# Substitutions in a nanobody designed against PilB

The target was the type IV fimbrial assembly ATPase PilB from Fimbriimonas ginsengisoli, or possibly one domain of it: MRLFRNLGYLSDEQIEEAREVAKTTRAKDIRETLLSIGMFGDRAFLQSKAQEMGYAFADFDRIIPDPDAISAVPPHLARAGRAFPLKKQGNNLWVALADPSNLLAMDAIRAASGLRVIPVLAVPEQIDAAIQREYPIPE

The starting binder was a 115-residue nanobody: QVQLQESGGGLVQPGGSLRLSCAASGSTISSAFMGWYRQPPGKQREWVATIYPNGDTYYADSVKGRFAISRDNAKNTVYLQMNDLKPEDTAVYYCNAWKNGVESWGQGTQVTVSS

Predicted starting complex, target first:
Amino acid sequence: MRLFRNLGYLSDEQIEEAREVAKTTRAKDIRETLLSIGMFGDRAFLQSKAQEMGYAFADFDRIIPDPDAISAVPPHLARAGRAFPLKKQGNNLWVALADPSNLLAMDAIRAASGLRVIPVLAVPEQIDAAIQREYPIPE
Amino acid sequence: QVQLQESGGGLVQPGGSLRLSCAASGSTISSAFMGWYRQPPGKQREWVATIYPNGDTYYADSVKGRFAISRDNAKNTVYLQMNDLKPEDTAVYYCNAWKNGVESWGQGTQVTVSS
Repeated sequence: MRLFRNLGYLSDEQIEEAREVAKTTRAKDIRETLLSIGMFGDRAFLQSKAQEMGYAFADFDRIIPDPDAISAVPPHLARAGRAFPLKKQGNNLWVALADPSNLLAMDAIRAASGLRVIPVLAVPEQIDAAIQREYPIPE
Repeated sequence: QVQLQESGGGLVQPGGSLRLSCAASGSTISSAFMGWYRQPPGKQREWVATIYPNGDTYYADSVKGRFAISRDNAKNTVYLQMNDLKPEDTAVYYCNAWKNGVESWGQGTQVTVSS
């Protein structure tokens, strides 16, 4: 099973539903919703709204990213896709995305890592900060 | 950790060609994601090209069709063939390695394309 239980947020059924919705949902609508909530809501509110939209939600304040997941994704893909790998288990790679409709970024990460990419939503600013911390570009 | 040393930069006229080399030491590159970045004057370092462990290559849109990345695992060396150079290609070019979750950088080599 795709084990978002390790992140403490979703059931197996919710994970499968989130994957299906992420493939069909327009990026503009989801991004606008998350940005609005992130500007004016608290963390619990953001989690609730993401769940309503059918996505798993990752709170970077509560998750220690898996070094094996970070190693599996080359930095140029993380930076260009605004995508941050959170967890690797077996053949699965959970990836936080600022834009869940960015199918090209997901496909590129799948090709580079050889893993099944499972998308997760997160606050875009937290994704950006994680990329800067784990994939820094020297000044 | 991988140590990287670039060479092959210089001054070239528009439309010209250069071949950059990146010698790696301290670790083998066969399992690494190897690549090139560049830093144009006054700008942030930007991605140019990457060659994956399986040999697949990927390029930034601005250089597709003009640049070719390759590697020679026996010599532990990565190359960037740059053709049809343009003034906007002027930058310091950095060799880059991603292996075992560690990103390594060379010191850079200057490429100047001047009309």

Residues are numbered sequentially along each chain, without an antibody numbering scheme. Structures and binding outcomes alike were computed from predicted complexes, and nothing was measured.

The site was rich in proline. It included the target's helical I70 and S71, a turn through P74 into the helix bearing P75 and H76, the nearby R79 and A112, and a loop from Y135 to E139.

In the starting model, the binder's CDR3 laid W98 across target I70, S71, P74, P75 and Y135. F33 in CDR1 met target P74 and A112, while framework W47 and the CDR2 residues T50 and Y52 gathered around target H76. Framework R45 and W105 reached the target's terminal loop. Each mutant was made from, and compared with, the parent sequence, meaning the best design up to that point.

## G101→A and E103→M

Both substitutions lay in CDR3. G101 had a backbone hydrogen bond to target S71, while E103 rested on target P75 and formed a salt bridge with target R79. In the model, the pair appeared to leave the binder better at binding, and this mutant became the parent sequence.

A101 kept the hydrogen bond and added contact with target P67 and I70. M103 lay along target P75, Y135, P136 and I137. Binder Y37 exchanged its hydrogen bond to target R79 for contact with I137, binder Q39 bonded to the backbone of target E139, and binder Y52 reached target P74. Wider nonpolar packing probably outweighed the lost salt bridge, though neither substitution can be credited alone.

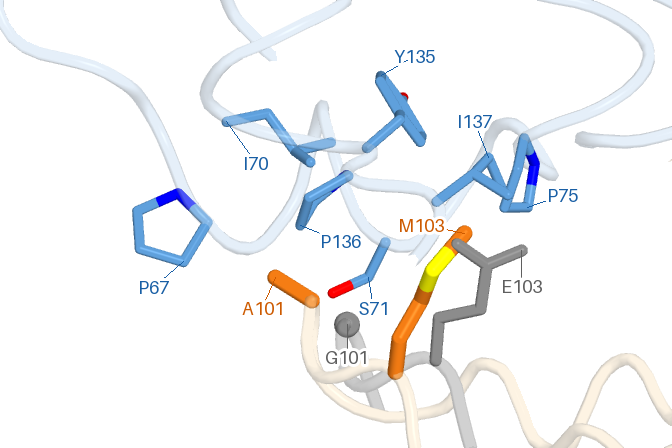
G101→A and E103→M, with old side chains in gray, new ones in orange, and target P67, I70, S71, P75 and Y135 to I137 in blue. Only one of the repeated predictions is pictured each time, with dashes for its possible hydrogen bonds; the text goes by what most predictions agree on, which may be fewer bonds.

## M103→D

Aspartate replaced the methionine that covered target P75 and Y135 to I137. Against the parent sequence, the prediction was far worse.

The binder could not be placed reliably. A short, charged side chain would be expected to cover little of this nonpolar patch and to be costly to pull out of water.

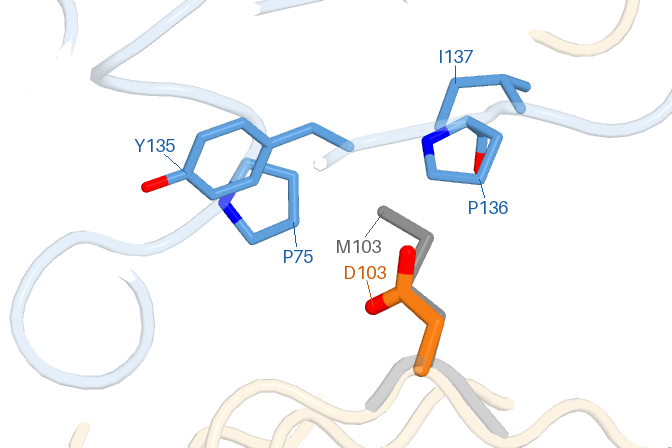
M103→D laid onto the parent's pose, beside target P75, Y135, P136 and I137.

## F33→I and W98→Q

F33 had touched target P74 and A112. W98, besides its broad packing, had hydrogen bonds to the backbone of target S71 and V73. What followed from changing both was a severe impairment of predicted binding.

No dependable pose emerged. Removing two aromatic rings probably stripped the center of the interface, with the share of each unknown.

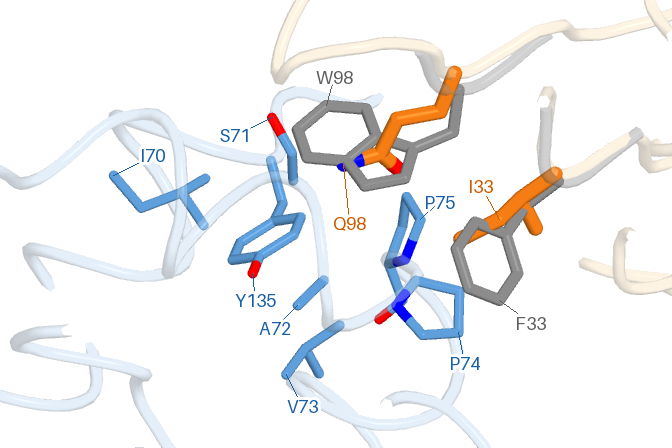
F33→I and W98→Q superimposed on the parent's pose, with target I70 to P75 and Y135.

## Y52→L and W98→R

In the parent sequence, Y52 contacted target P74, H76 and A112 and hydrogen-bonded to H76, while W98 spanned the surface between target I70 and Y135. The doubly substituted binder was predicted to grip far less tightly.

Its position on the target was uncertain. Leucine lacks tyrosine's ring and hydroxyl, and arginine would bring charge onto a largely nonpolar surface, so either could have been responsible.

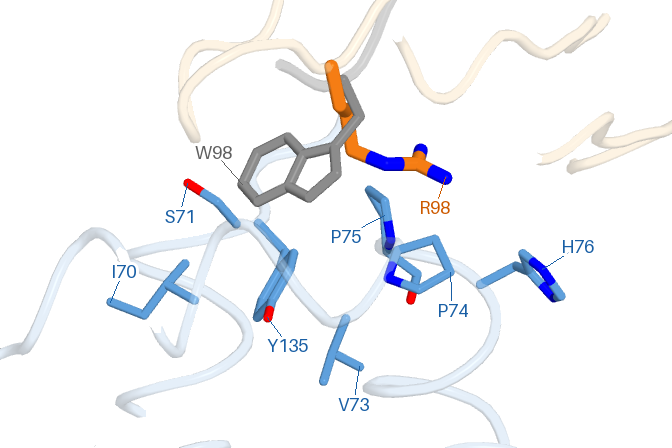
W98→R set onto the parent's pose, near target I70, S71, P74, P75 and Y135.

## A32→S and Y52→W

A32 in CDR1 had no consistent contact with the target, whereas Y52 sat among target P74, H76 and A112. The calculation suggested that these substitutions strongly disfavored complex formation.

The model settled on no clear arrangement. Tryptophan may have been too bulky or unable to reproduce the bond to H76, although an effect of S32 on loop shape could not be excluded.

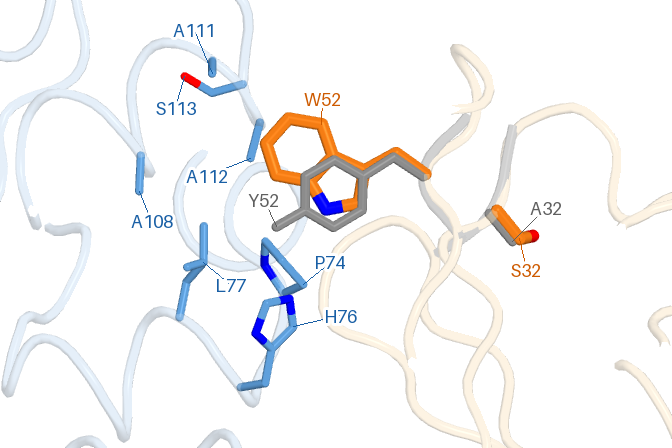
A32→S and Y52→W overlaid on the parent's pose, with target P74, H76, L77 and A112.

## F33→N and Y52→F

These two binder rings shared target P74 and A112, and Y52 also bonded to target H76. Substituting both appeared to leave the modelled binder much worse at binding.

There was no trustworthy pose to inspect. The loss of the ring at 33, the hydroxyl at 52, or both might have caused the drop.

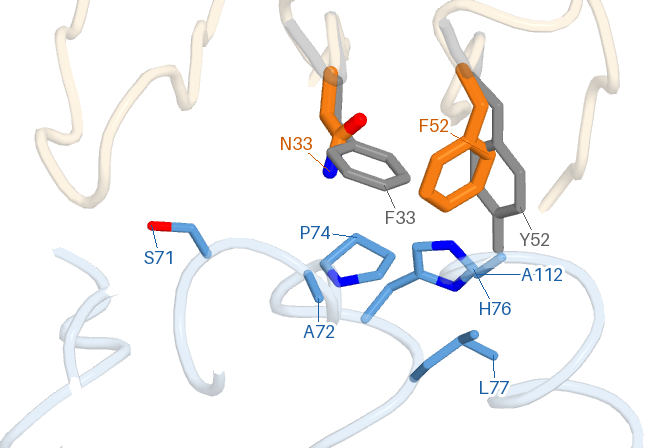
F33→N and Y52→F placed on the parent's pose, near target A72, P74, H76 and A112.

## F33→Q

Here the ring against target P74 and A112 was the only thing changed. The mutant's computed binding fell far below that of the parent sequence.

The complex could not be predicted with confidence. Because the substitution stood alone, it showed that position 33 mattered in the model, probably because a flexible polar amide cannot replace a flat nonpolar face against proline.

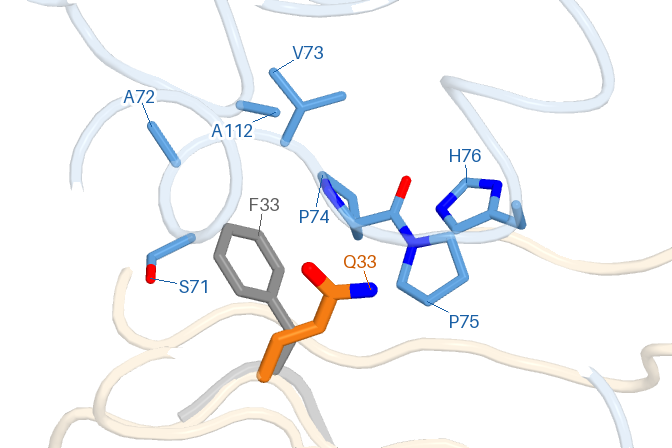
F33→Q laid onto the parent's pose, with target S71 to H76 and A112.

## F33→Y

Tyrosine added just a hydroxyl to the ring that touched target P74 and A112. The predicted consequence was a large impairment.

Y33 kept P74 but lost A112, and binder Q39 lost its bond to target E139. The hydroxyl may have been hard to accommodate, though these modest contact changes did not fully explain so large an effect.

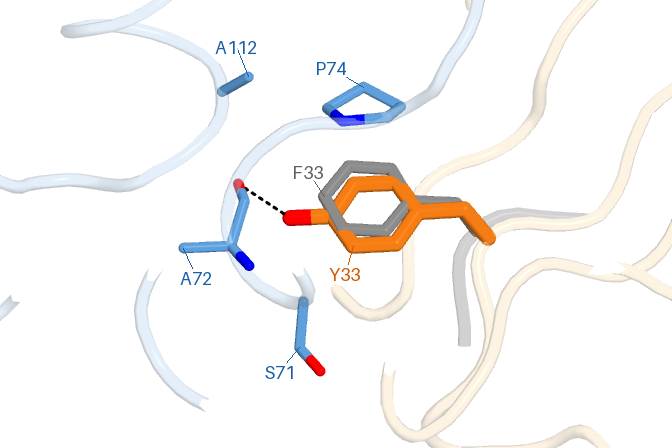
F33→Y beside target S71, A72, P74 and A112.

## Y58→L and N100→H

Both positions lay at the rim, where Y58 in CDR2 grazed target H76 and N100 in CDR3 grazed target S71. This form of the binder was predicted to hold the target less tightly.

L58 brushed target H76 and L77, and H100 remained marginal at S71. Binder T50 gained a hydrogen bond to target H76, while binder Y52 lost contact with target P74. The rim changes may have shifted their neighbors, and the added hydrogen bond evidently did not compensate.

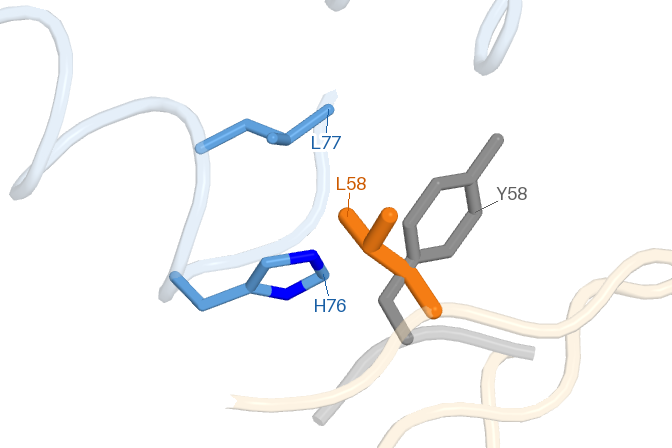
Y58→L beside target H76 and L77.

## A101→S

The methyl group of A101 sat against target P67 and I70, with its backbone bonded to target S71. Adding a hydroxyl was computed to disfavor complex formation heavily.

No reliable binding mode was found. A polar group pressed against proline and isoleucine would probably give up water without gaining a partner.

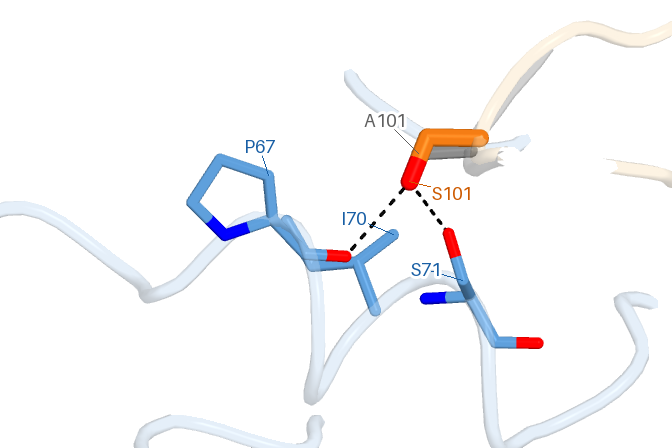
A101→S with target P67, I70 and S71.

## T50→Y and M103→Y

T50 had rested against target H76, and M103 against target P75 and Y135 to I137. In the model, tyrosines at both positions made a far poorer binder.

The pose was unresolved. Crowding was plausible at either place, since a large rigid ring replaced a small residue at 50 and a flexible one at 103.

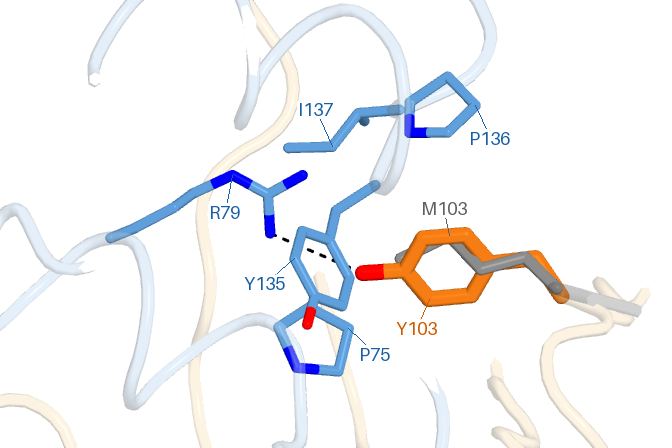
M103→Y with target P75, R79 and Y135 to I137.

## Y52→R and A101→R

Arginine replaced both the tyrosine at target P74, H76 and A112 and the alanine at target P67 and I70. Compared with the parent sequence, predicted binding was much worse.

The model gave no convincing placement. Long, charged side chains probably suited these mostly nonpolar surfaces poorly, but their effects could not be separated.

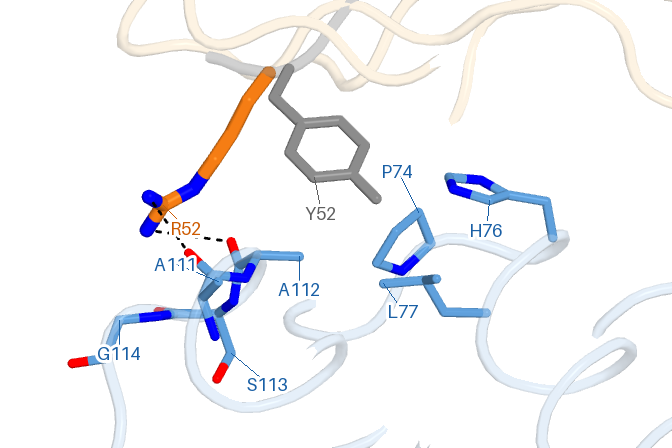
Y52→R near target P74, H76, L77 and A112.

## Y58→H

This substitution changed only the rim tyrosine that lightly touched target H76. What followed was an enhancement of predicted binding, and H58 was carried into the parent sequence.

H58 also touched H76 only lightly, and binder Q39 lost its bond to target E139, so that bond appeared dispensable. The contacts did not explain the gain.

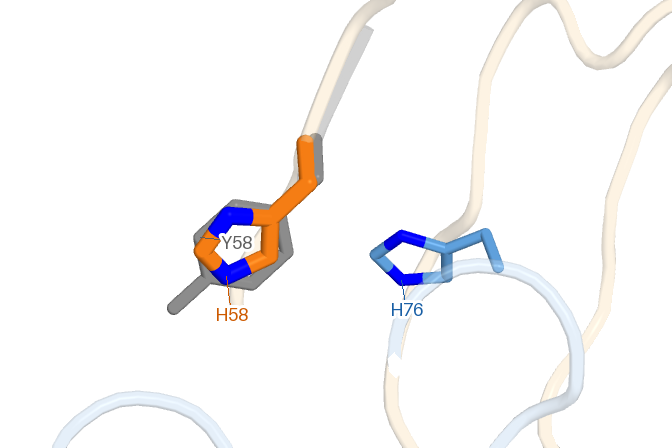
Y58→H beside target H76.

## N100→Y and A101→L

N100 had skimmed target S71, while A101 fitted against target P67 and I70. With both enlarged, the binder was predicted to grip much less tightly.

Y100 stayed peripheral, and L101 kept alanine's contacts, including the backbone bond to S71. However, binder W98 lost target P74. Extra bulk at either position may have displaced CDR3, even though the substituted residues kept the same neighbors.

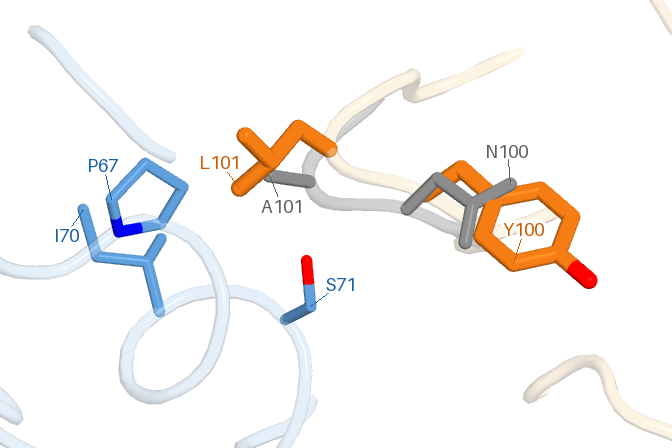
N100→Y and A101→L with target P67, I70 and S71.

## T50→S and W98→F

T50 lay against target H76. W98 covered target I70, S71, P74, P75 and Y135 and bonded to the backbone of S71 and V73. Making both smaller was predicted to favor complex formation, and the mutant became the parent sequence.

S50 only grazed H76. F98 retained I70, S71, P75 and Y135 but gave up P74 and the hydrogen bonds, and binder F33 lost target A112. These losses did not account for an improvement. Smaller side chains may have let the surfaces settle with less strain, but neither substitution was tested alone.

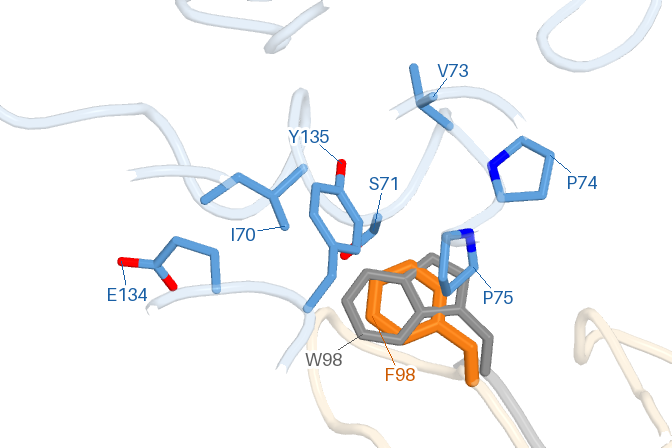
W98→F among target I70, S71, V73, P74, P75 and Y135.

## M103→V

In this parent sequence, M103 contacted target P75, Y135 and P136. Valine appeared to leave the modelled binder far worse at binding.

No pose could be trusted. Valine is nonpolar but short and branched, which suggested that the position needed methionine's reach and flexibility as well as its hydrophobicity.

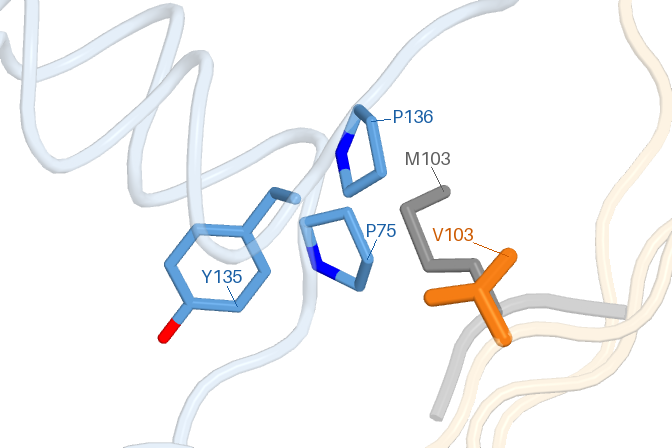
M103→V superimposed on the parent's pose, with target P75, Y135 and P136.

## F98→V

Valine replaced the ring lying on target I70, S71, P75 and Y135. Relative to the parent sequence, the computed result was far worse.

The binder again lacked a well-defined placement. Since both tryptophan and phenylalanine had served here, a broad aromatic face was probably what valine failed to supply.

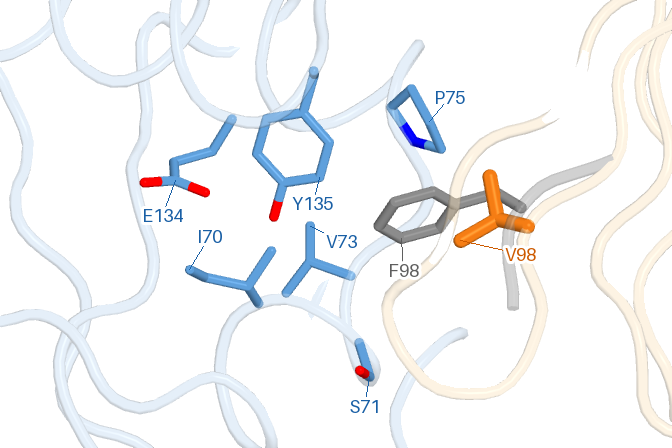
F98→V overlaid on the parent's pose, with target I70, S71, P75 and Y135.

## S50→T and M103→E

These substitutions restored two starting residues. S50 had grazed target H76, and M103 had covered target P75, Y135 and P136. The predicted effect on binding was a severe impairment.

T50 pressed against H76 again, and E103 recovered the salt bridge to target R79 but packed only against P75. Binder Y37 returned from target I137 to R79, and binder F98 gained target P74, while binder Y52 and H58 lost packing against H76. As in the first mutant, nonpolar coverage at 103 seemed worth more than the salt bridge, although T50 may have contributed by displacing its neighbors.

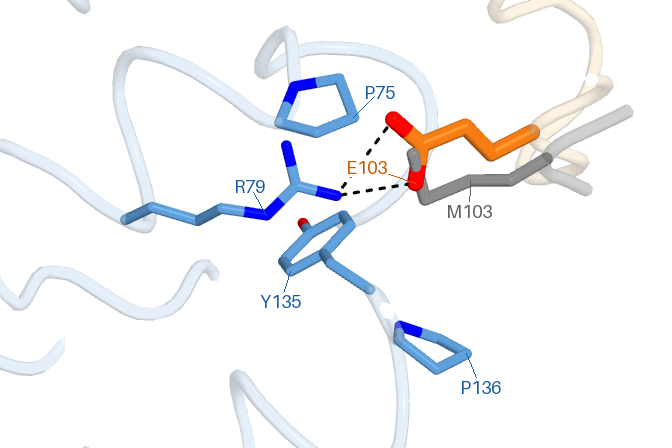
M103→E beside target P75, R79, Y135 and P136.

## The resulting design

The best design came from the T50→S and W98→F mutant and also carried Y58→H, G101→A and E103→M. It was predicted to bind far better than the starting nanobody, with a confidently modelled interface.

Its sequence was: QVQLQESGGGLVQPGGSLRLSCAASGSTISSAFMGWYRQPPGKQREWVASIYPNGDTHYADSVKGRFAISRDNAKNTVYLQMNDLKPEDTAVYYCNAFKNAVMSWGQGTQVTVSS

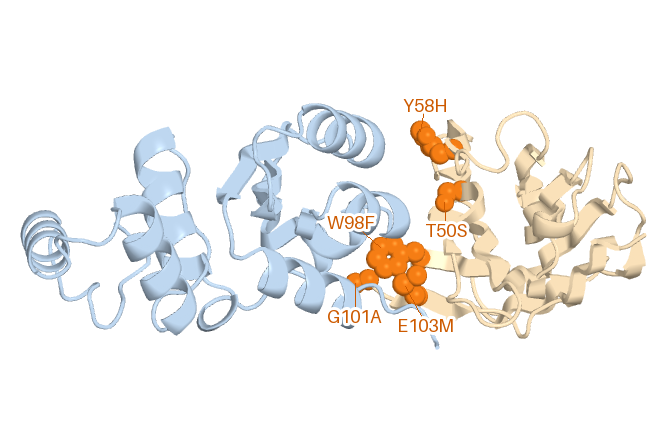
The whole final complex, with the target in pale blue, the binder in pale orange and side chains that differ from the start as orange spheres.

## What this target wants from a binder

The predictions favored closely fitted nonpolar side chains on this proline-rich surface. In CDR3, that meant an aromatic ring at 98 against target I70, P75 and Y135, a small alanine at 101 against target P67 and I70 with its backbone bonded to S71, and a flexible methionine at 103 reaching target P75, Y135 and P136.

Beside these, the models favored phenylalanine at binder position 33 against target P74. They also retained Y52 at target H76, although that residue was only ever changed together with another. Histidine was preferred at binder position 58, and serine at 50 was favored in combination with F98. The binder's framework completed the interface, with W47 on target H76 and Y37, R45 and W105 on the terminal loop.

The predictions argued against polar or charged replacements at 33, 101 and 103, even a single added hydroxyl at 33 or 101, and against valine at 98 or 103. Added bulk at 50, 52, 101 or 103 also fared poorly, though only in paired substitutions. Overall, they favored nonpolar fit over extra hydrogen bonds or a salt bridge to target R79.